The target was a NifU C-terminal domain-containing protein from Myxococcia, associated with iron-sulfur cluster assembly. The binder was a 64-residue minibinder.

Target sequence: MTGDNETRRRLEAALDRLRPGLLRDGGNAELLGVGADGTVKLEMQGACATCPAQAVTLRHAVEPLLREAVPSVSAVVPVSGDPTPLDI

Starting binder sequence: DKREAIRAFAEMVRSGERPFFNFDVHALAQIFGPDEFRRLLKEEFRDDPDTFREVEEVLEEILR

Structure prediction before any mutation:
């Protein structure tokens, strides 16, 4: 089963297409991993990390886009363990 | 559901919280395609042409 590497590559490509918009908004996202159950974990960084609108954007914009790239994606969850952005 | 995504985006924009404004435009343009996204935005912001223009400007920057 080598689909995990290809799956990650496809998700990173899709995320890279969204990165210019994230950077203009003062934030970023890093792909942390994809679970066997299809759960994609993203580390939200900067202005995006603590915004109340994050869950809405993940559910209605990010999840559909990632699922189009990788149909096995079941959910997208944010992971935020750092209250201070590293690049600021 | 495509309508839910547009509605959620519009609610965020109308609330004045715009931390994902550029990100959502990038993502939704890819999900719907630029022509359908523009059409849906025009319908959703029919009563707010200034906001429609702001979103359209970002969309045009993406398409350049």
């Amino acid at each position: 089963m080598t689909g995990d590497n290809e799956t990650r590559r496809r998700l990173e490509a899709a995320l890279d297409r969204l990165r210019p918009g994230l950077l203009r908004d003062g934030g970023n996202a890093e792909l942390l991993g994809v679970g066997a159950d299809g759960t994609v974990k993203l580390e939200m960084q900067g202005a995006c990390a603590t915004c109340p609108a994050q869950a809405v954007t993940l559910r209605h914009a990010v999840e559909p886009l990632l699922r189009e790239a990788v149909p096995s994606v079941s959910a997208v969850v944010p992971v935020s363990g750092d209250p201070t952005p590293l690049d600021i | 559901d495509k309508r839910e995504a547009i509605r959620a985006f519009a609610e965020m924009v109308r609330s004045g919280e715009r931390p994902f404004f550029n990100f959502d435009v990038h993502a939704l343009a890819q999900i719907f395609g630029p022509d359908e996204f523009r059409r849906l935005l025009k319908e959703e912001f029919r009563d707010d042409p200034d906001t429609f223009r702001e979103v359209e400007e970002v969309l045009e920057e993406i398409l350049r």

The site comprised a helical stretch of the target from R17 to D25, the region around C48 and C51, and a helical face from A53 to E68. All structures and changes in binding described here came from a computational model of the interface, and none was measured. Each design was made by substituting binder residues in the best one so far, the working design, and was compared with it.

## Design 1: M12Q

M12Q, in the binder's first helix, was predicted to be tolerated. Neither version could be placed reliably on the target, so the exchange of a hydrophobic side chain for an amide had no structural reading. The starting sequence remained the working design.

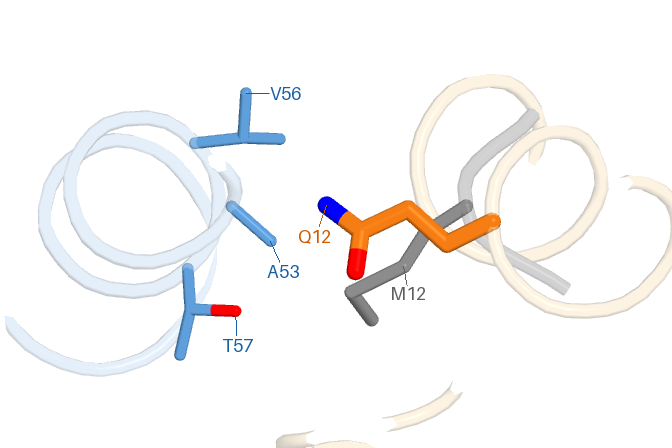
M12Q near target A53, V56 and T57, with the old side chain gray, the new one orange and target residues blue. Throughout, dashed lines are the polar contacts of just the one model drawn; the text goes by what most predictions agree on, which may be fewer bonds.

## Design 2: F20V, A27K, E61Q

Together, F20V in a loop, A27K in helix 2 and E61Q in helix 4 were predicted to be damaging. The binder's position remained uncertain, leaving no contacts to explain the decline. All three were discarded.

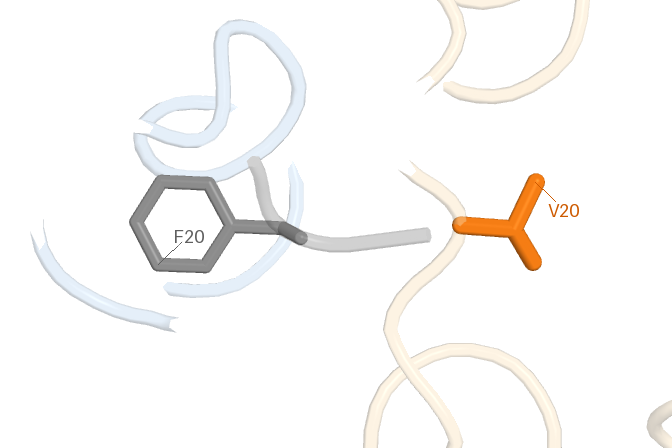
F20V, with the old binder laid onto the new pose and no target residue close enough to draw.

## Design 3: P19Q, N22H, L28F

The combination of P19Q, N22H and L28F was predicted to be advantageous, and became the working design. A defined binding mode emerged. In helix 2, H22 lay against target G21, R24 and D25, hydrogen bonding to D25 through both side chain and backbone, while F28 rested on target T57, H60 and A61. Q19 made no consistent contact. A polar ring beside charged residues and a nonpolar ring on the helical face plausibly anchored the binder, although their contributions could not be separated.

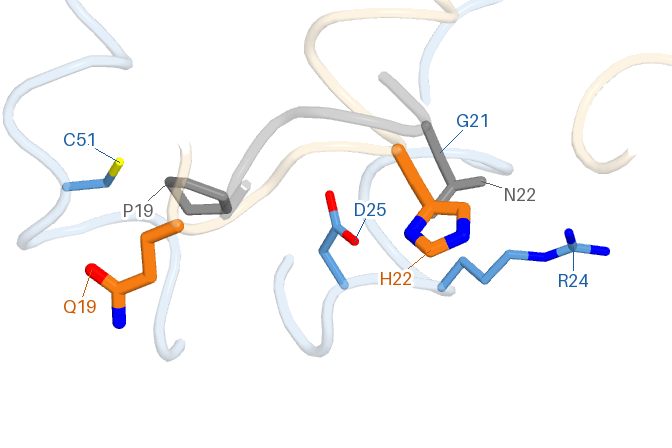
N22H and P19Q with target G21, R24, D25 and C51.

## Design 4: E61A

E61A was predicted to be tolerated. The glutamate's salt bridge to target R24 gave way to a backbone hydrogen bond with the same residue, suggesting that the charge pair was dispensable here. The working design kept E61.

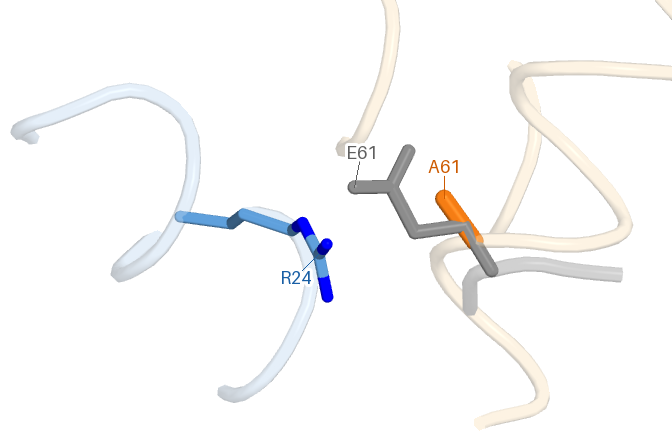
E61A beside target R24.

## Design 5: F20N, Q30L

Pairing F20N with Q30L was predicted to be advantageous, and both were retained. In the loop, phenylalanine had touched target D25, A47, C48 and C51, whereas asparagine met only the cysteines. In helix 2, leucine gave up glutamine's hydrogen bonds to target R17 and its contact with L65, and packed on R17 and L18. Binder H26 also reached target L18, and Q19 bonded to the backbone of target A47. Better nonpolar packing around L18 may have contributed.

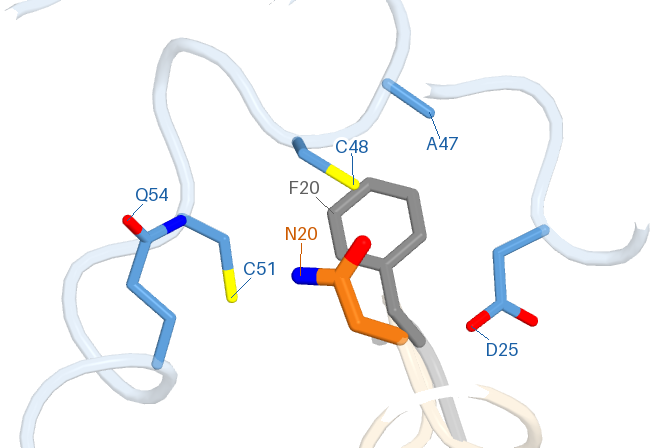
F20N among target D25, A47, C48, C51 and Q54.

## Design 6: D24S

In helix 2, D24S was predicted to be tolerated. Serine preserved aspartate's hydrogen bond to target T57 and also packed against it, while binder M12 lost touch with target V56. The negative charge appeared unnecessary, but the working design was unchanged.

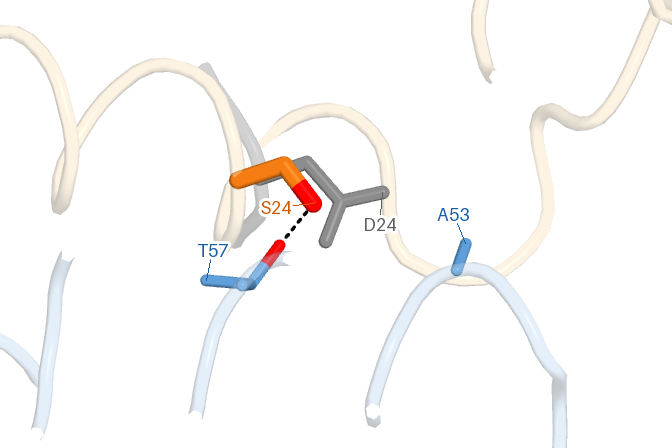
D24S with target A53 and T57.

## Design 7: D24H

D24H was predicted to be advantageous and entered the working design. Histidine kept the hydrogen bond to target T57 and added packing on A53. The nearby loop adjusted: binder Q19 traded target C51 for P52 and bonded to the T50 backbone, and binder N20 reached target D25. Since serine had also bonded to T57, the gain probably came from the ring's extra reach and the accompanying loop contacts.

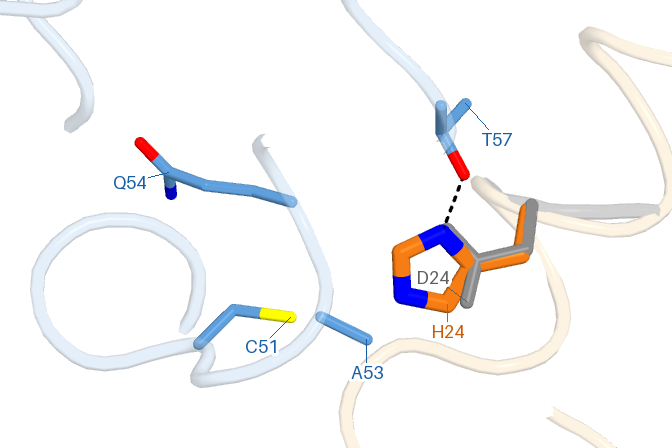
D24H with target C51, A53, Q54 and T57.

## Design 8: Q19P, H26Q, R64Q

Q19P, H26Q and R64Q were predicted to be damaging as a group, and were dropped. Proline, which cannot donate a hydrogen bond, lost the bonds to target T50 and touched C51 instead of P52. Q26 kept histidine's packing on target L18 and P20 and its bond to the G21 backbone, but lost the bond to the R17 backbone. Position 64 had no stable contact either way. The missing hydrogen bonds offered a likely explanation.

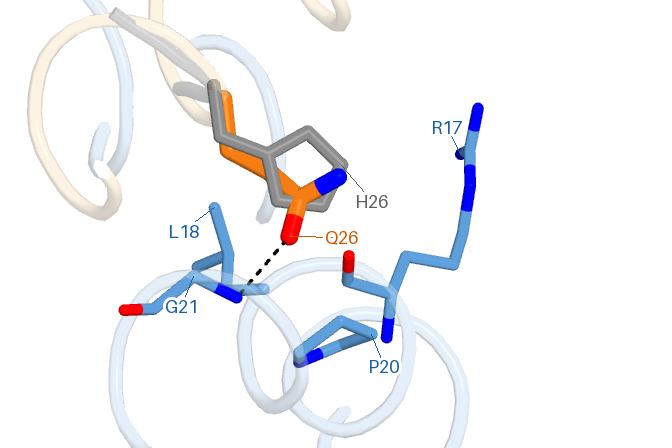
H26Q with target R17, L18, P20 and G21.

## Design 9: Q19I, H24W, I31Y

The set Q19I, H24W and I31Y was predicted to be damaging. Isoleucine left target T50 and P52 for A47, and tryptophan still covered target A53 but made no bond to T57. In helix 2, tyrosine met target A61 and P64 as isoleucine had. Added bulk apparently did not compensate for the lost polar contacts, and none of the three was kept.

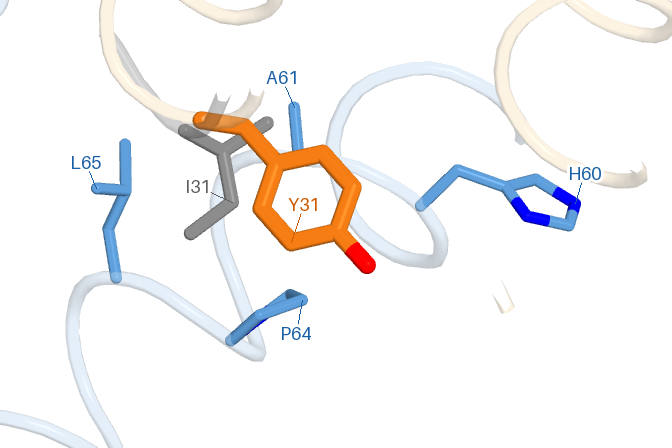
I31Y facing target H60, A61, P64 and L65.

## Design 10: K2S, A5G, I31V

K2S, A5G and I31V were jointly predicted to be advantageous, giving a new working design. Position 2 had no regular partner before or after. Glycine in helix 1 only grazed target H60, where alanine had packed, and valine preserved the contacts with target A61 and P64. Binder N20 lost target C48. These contacts did not account for the improvement.

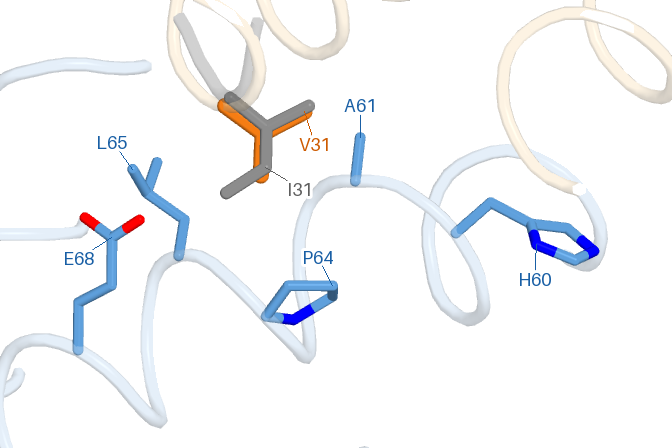
I31V facing target H60, A61, P64, L65 and E68.

## Design 11: Q19A, F21L, V31A

Combining Q19A, F21L and V31A was predicted to be damaging, so the working design stood. A19 no longer reached target P52, and A31 held target A61 but lost P64. Position 21 kept its bond to target D25, which used the binder's backbone. Binder R64 also came near the like-charged target R24. Reduced packing, perhaps with some repulsion, may have been responsible.

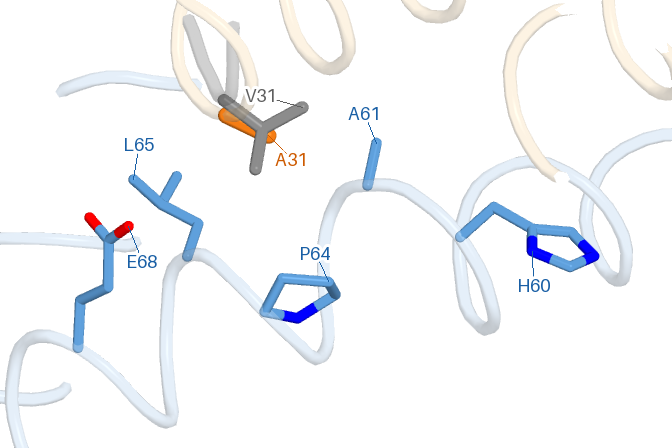
V31A facing target H60, A61, P64, L65 and E68.

## Design 12: A8L, H24S, V31N

A8L with H24S and V31N was predicted to be damaging and was not adopted. In helix 1, leucine touched target V56 instead of H60. Serine bonded to target T57 but gave up A53, undoing the contact gained in design 7. Asparagine lost target P64, consistent with a polar amide being a poor match for a proline ring.

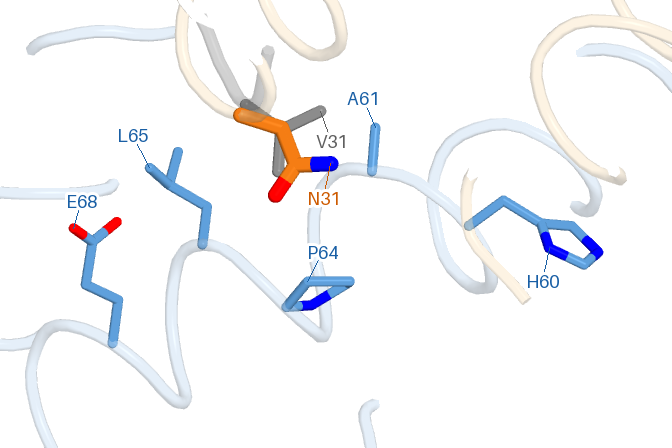
V31N facing target H60, A61, P64, L65 and E68.

## Design 13: E17Q, L30W, E61L

E17Q, L30W and E61L together were predicted to be severely damaging, and were rejected. In the loop, Q17 kept target A53 but lost P52. Tryptophan gained a bond to the backbone of target R17 but lost L18. L61 touched target R24 without a salt bridge. Because E61A had been tolerated, losing that bridge seemed insufficient as an explanation, and poor fit of the large indole was one candidate.

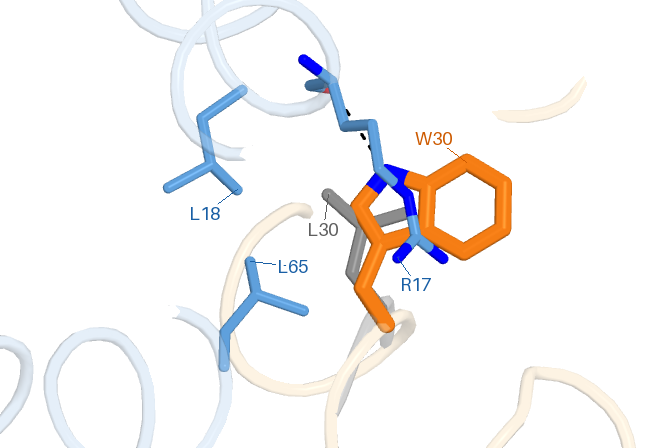
L30W with target R17, L18 and L65.

## Design 14: E4D

Shortening a side chain in helix 1 with E4D was predicted to be tolerated. Glutamate had packed on target H60, which aspartate scarcely reached, so this contact probably mattered little. E4 stayed in the working design.

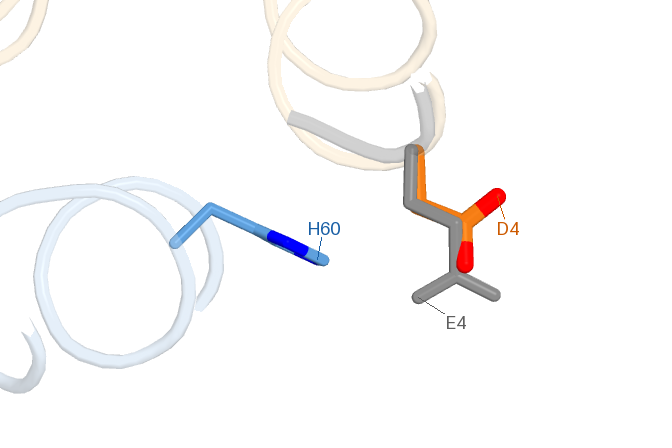
E4D near target H60.

## Design 15: D1S, I6A, E43D

D1S at the amino terminus, I6A in helix 1 and E43D in helix 3 were predicted to be advantageous in combination, and were carried forward. None of these positions had a lasting target contact before or after. In helix 4, however, binder I62 now packed on target P20 and G21, suggesting an indirect effect on how the binder sat.

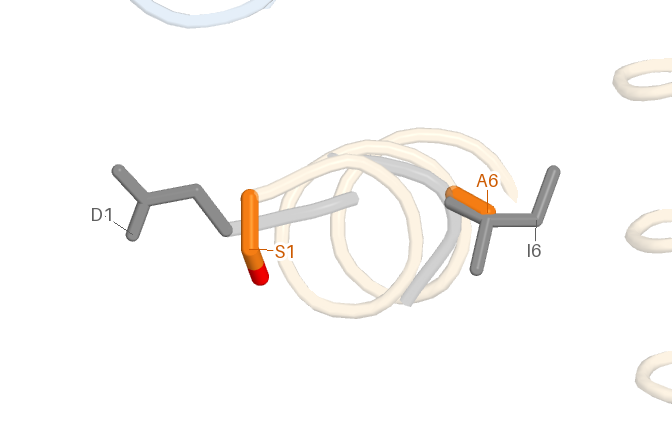
D1S and I6A, with no target residue close enough to draw.

## Design 16: E4R, G5A, E17R

Introducing E4R, G5A and E17R was predicted to be strongly damaging, and the working design was left alone. Position 4 remained marginal to target H60, while A5 regained packing there. Binder R17 touched target P52 instead of A53, and binder V31 lost target L65. The two charge reversals may have mattered, but the contacts gave no clear cause for so large a decline.

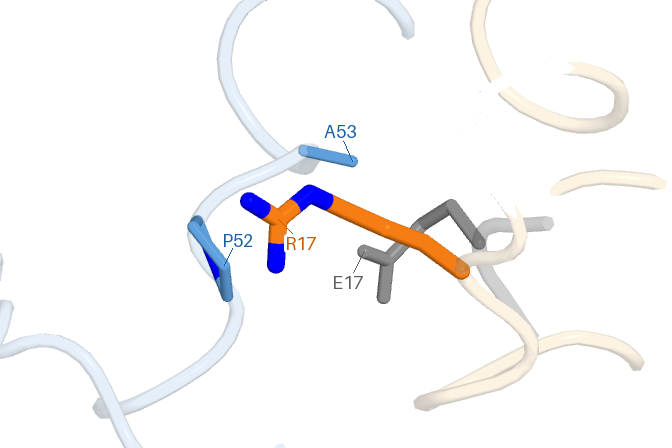
E17R beside target P52 and A53.

## Design 17: F9I, H22Q, F28H

F9I, H22Q and F28H were collectively predicted to be highly damaging, and were set aside. Position 9 lost a faint contact with target V56. Q22 reproduced histidine's packing and hydrogen bonds with target R24 and D25. H28 kept target T57 and A61 but lost H60, as did binder A8, and binder Q19 lost its bond to target T50. The smaller, more polar ring at position 28 was a plausible, though untested, cause.

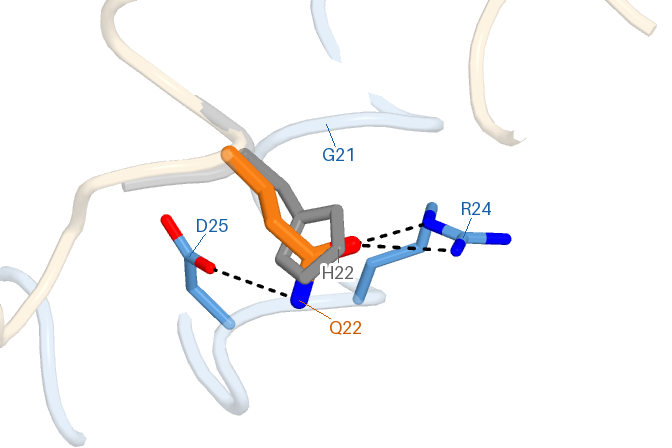
H22Q with target G21, R24 and D25.

## Design 18: A8G, Q19R, L30M

For A8G, Q19R and L30M, the combined effect was predicted to be very damaging. Glycine lost target H60, arginine kept target P52 without bonding to T50, and methionine kept target R17 and L65 but missed L18, as tryptophan had. Binder H22 also lost its bond to target R24. Several parts of the interface seemed to loosen at once, and the substitutions were discarded.

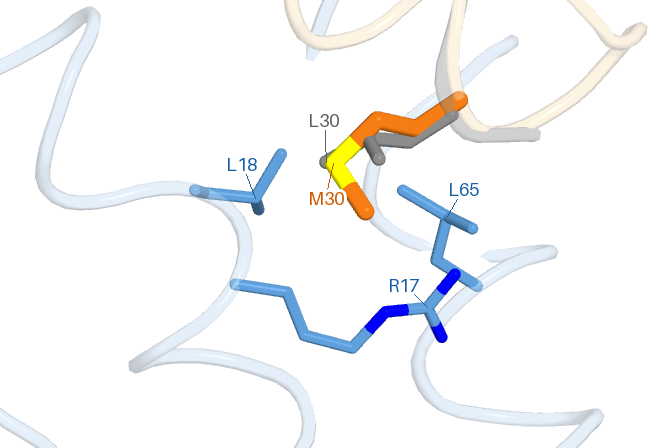
L30M with target R17, L18 and L65.

## Design 19: E4Q, G5D, N20I

E4Q, G5D and N20I were predicted to be severely damaging together, and were not kept. Q4 remained peripheral, while D5 gained packing and a hydrogen bond with target H60. Isoleucine retained asparagine's packing partners but could not supply its bond to the backbone of target A47. Binder Q19 and H22 lost their bonds to target T50 and R24, respectively. Disruption of this polar network may have outweighed the new bond.

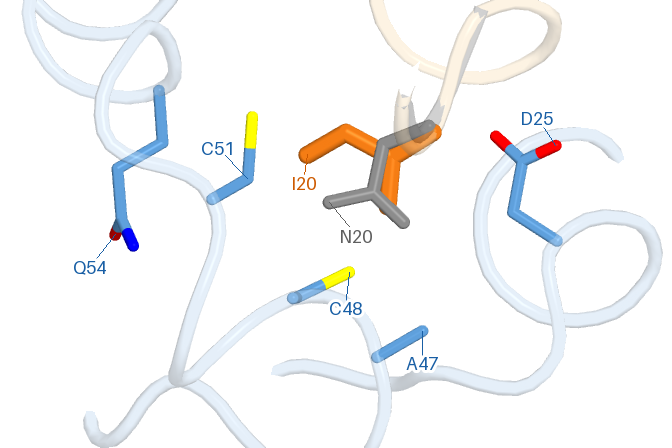
N20I among target D25, A47, C48, C51 and Q54.

## What the predictions favored

Design 15 was the best overall, with a confidently modelled interface and far better predicted binding than the start.

Final binder sequence: SSREGARAFAEMVRSGERQNFHFHVHAFALVFGPDEFRRLLKDEFRDDPDTFREVEEVLEEILR

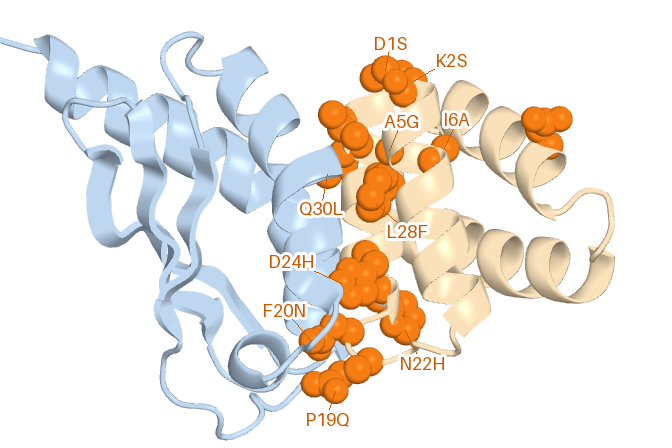
The final complex, with the target pale blue, the binder pale orange and side chains that differ from the start as orange spheres.

Binder helix 2 and the preceding loop carried most of the interface. The predictions favored hydrogen-bonding side chains in and beside the loop: Q19 toward target T50, N20 toward target A47, and H22 toward target R24 and D25, with the backbone of binder residues 21 to 23 also engaging D25. The clearest single preference was histidine at position 24, which both bonded to target T57 and covered A53. Binder H26 combined packing with a bond to the backbone of target G21.

Nonpolar side chains were favored alongside these: F23 against target L22, T57 and V62; F28 against T57, H60 and A61; L30 against R17, L18 and L65; and V31 against A61, P64 and L65. Binder I62 added packing on target P20 and G21, whereas the E61 salt bridge appeared optional.

Since the damaging substitutions all came in groups, the cautions were less certain. The predictions argued against removing the amides at positions 19 and 20, placing a polar ring at 28, losing reach to target L18 from 30, and using a very small, polar or bulky aromatic side chain at 31.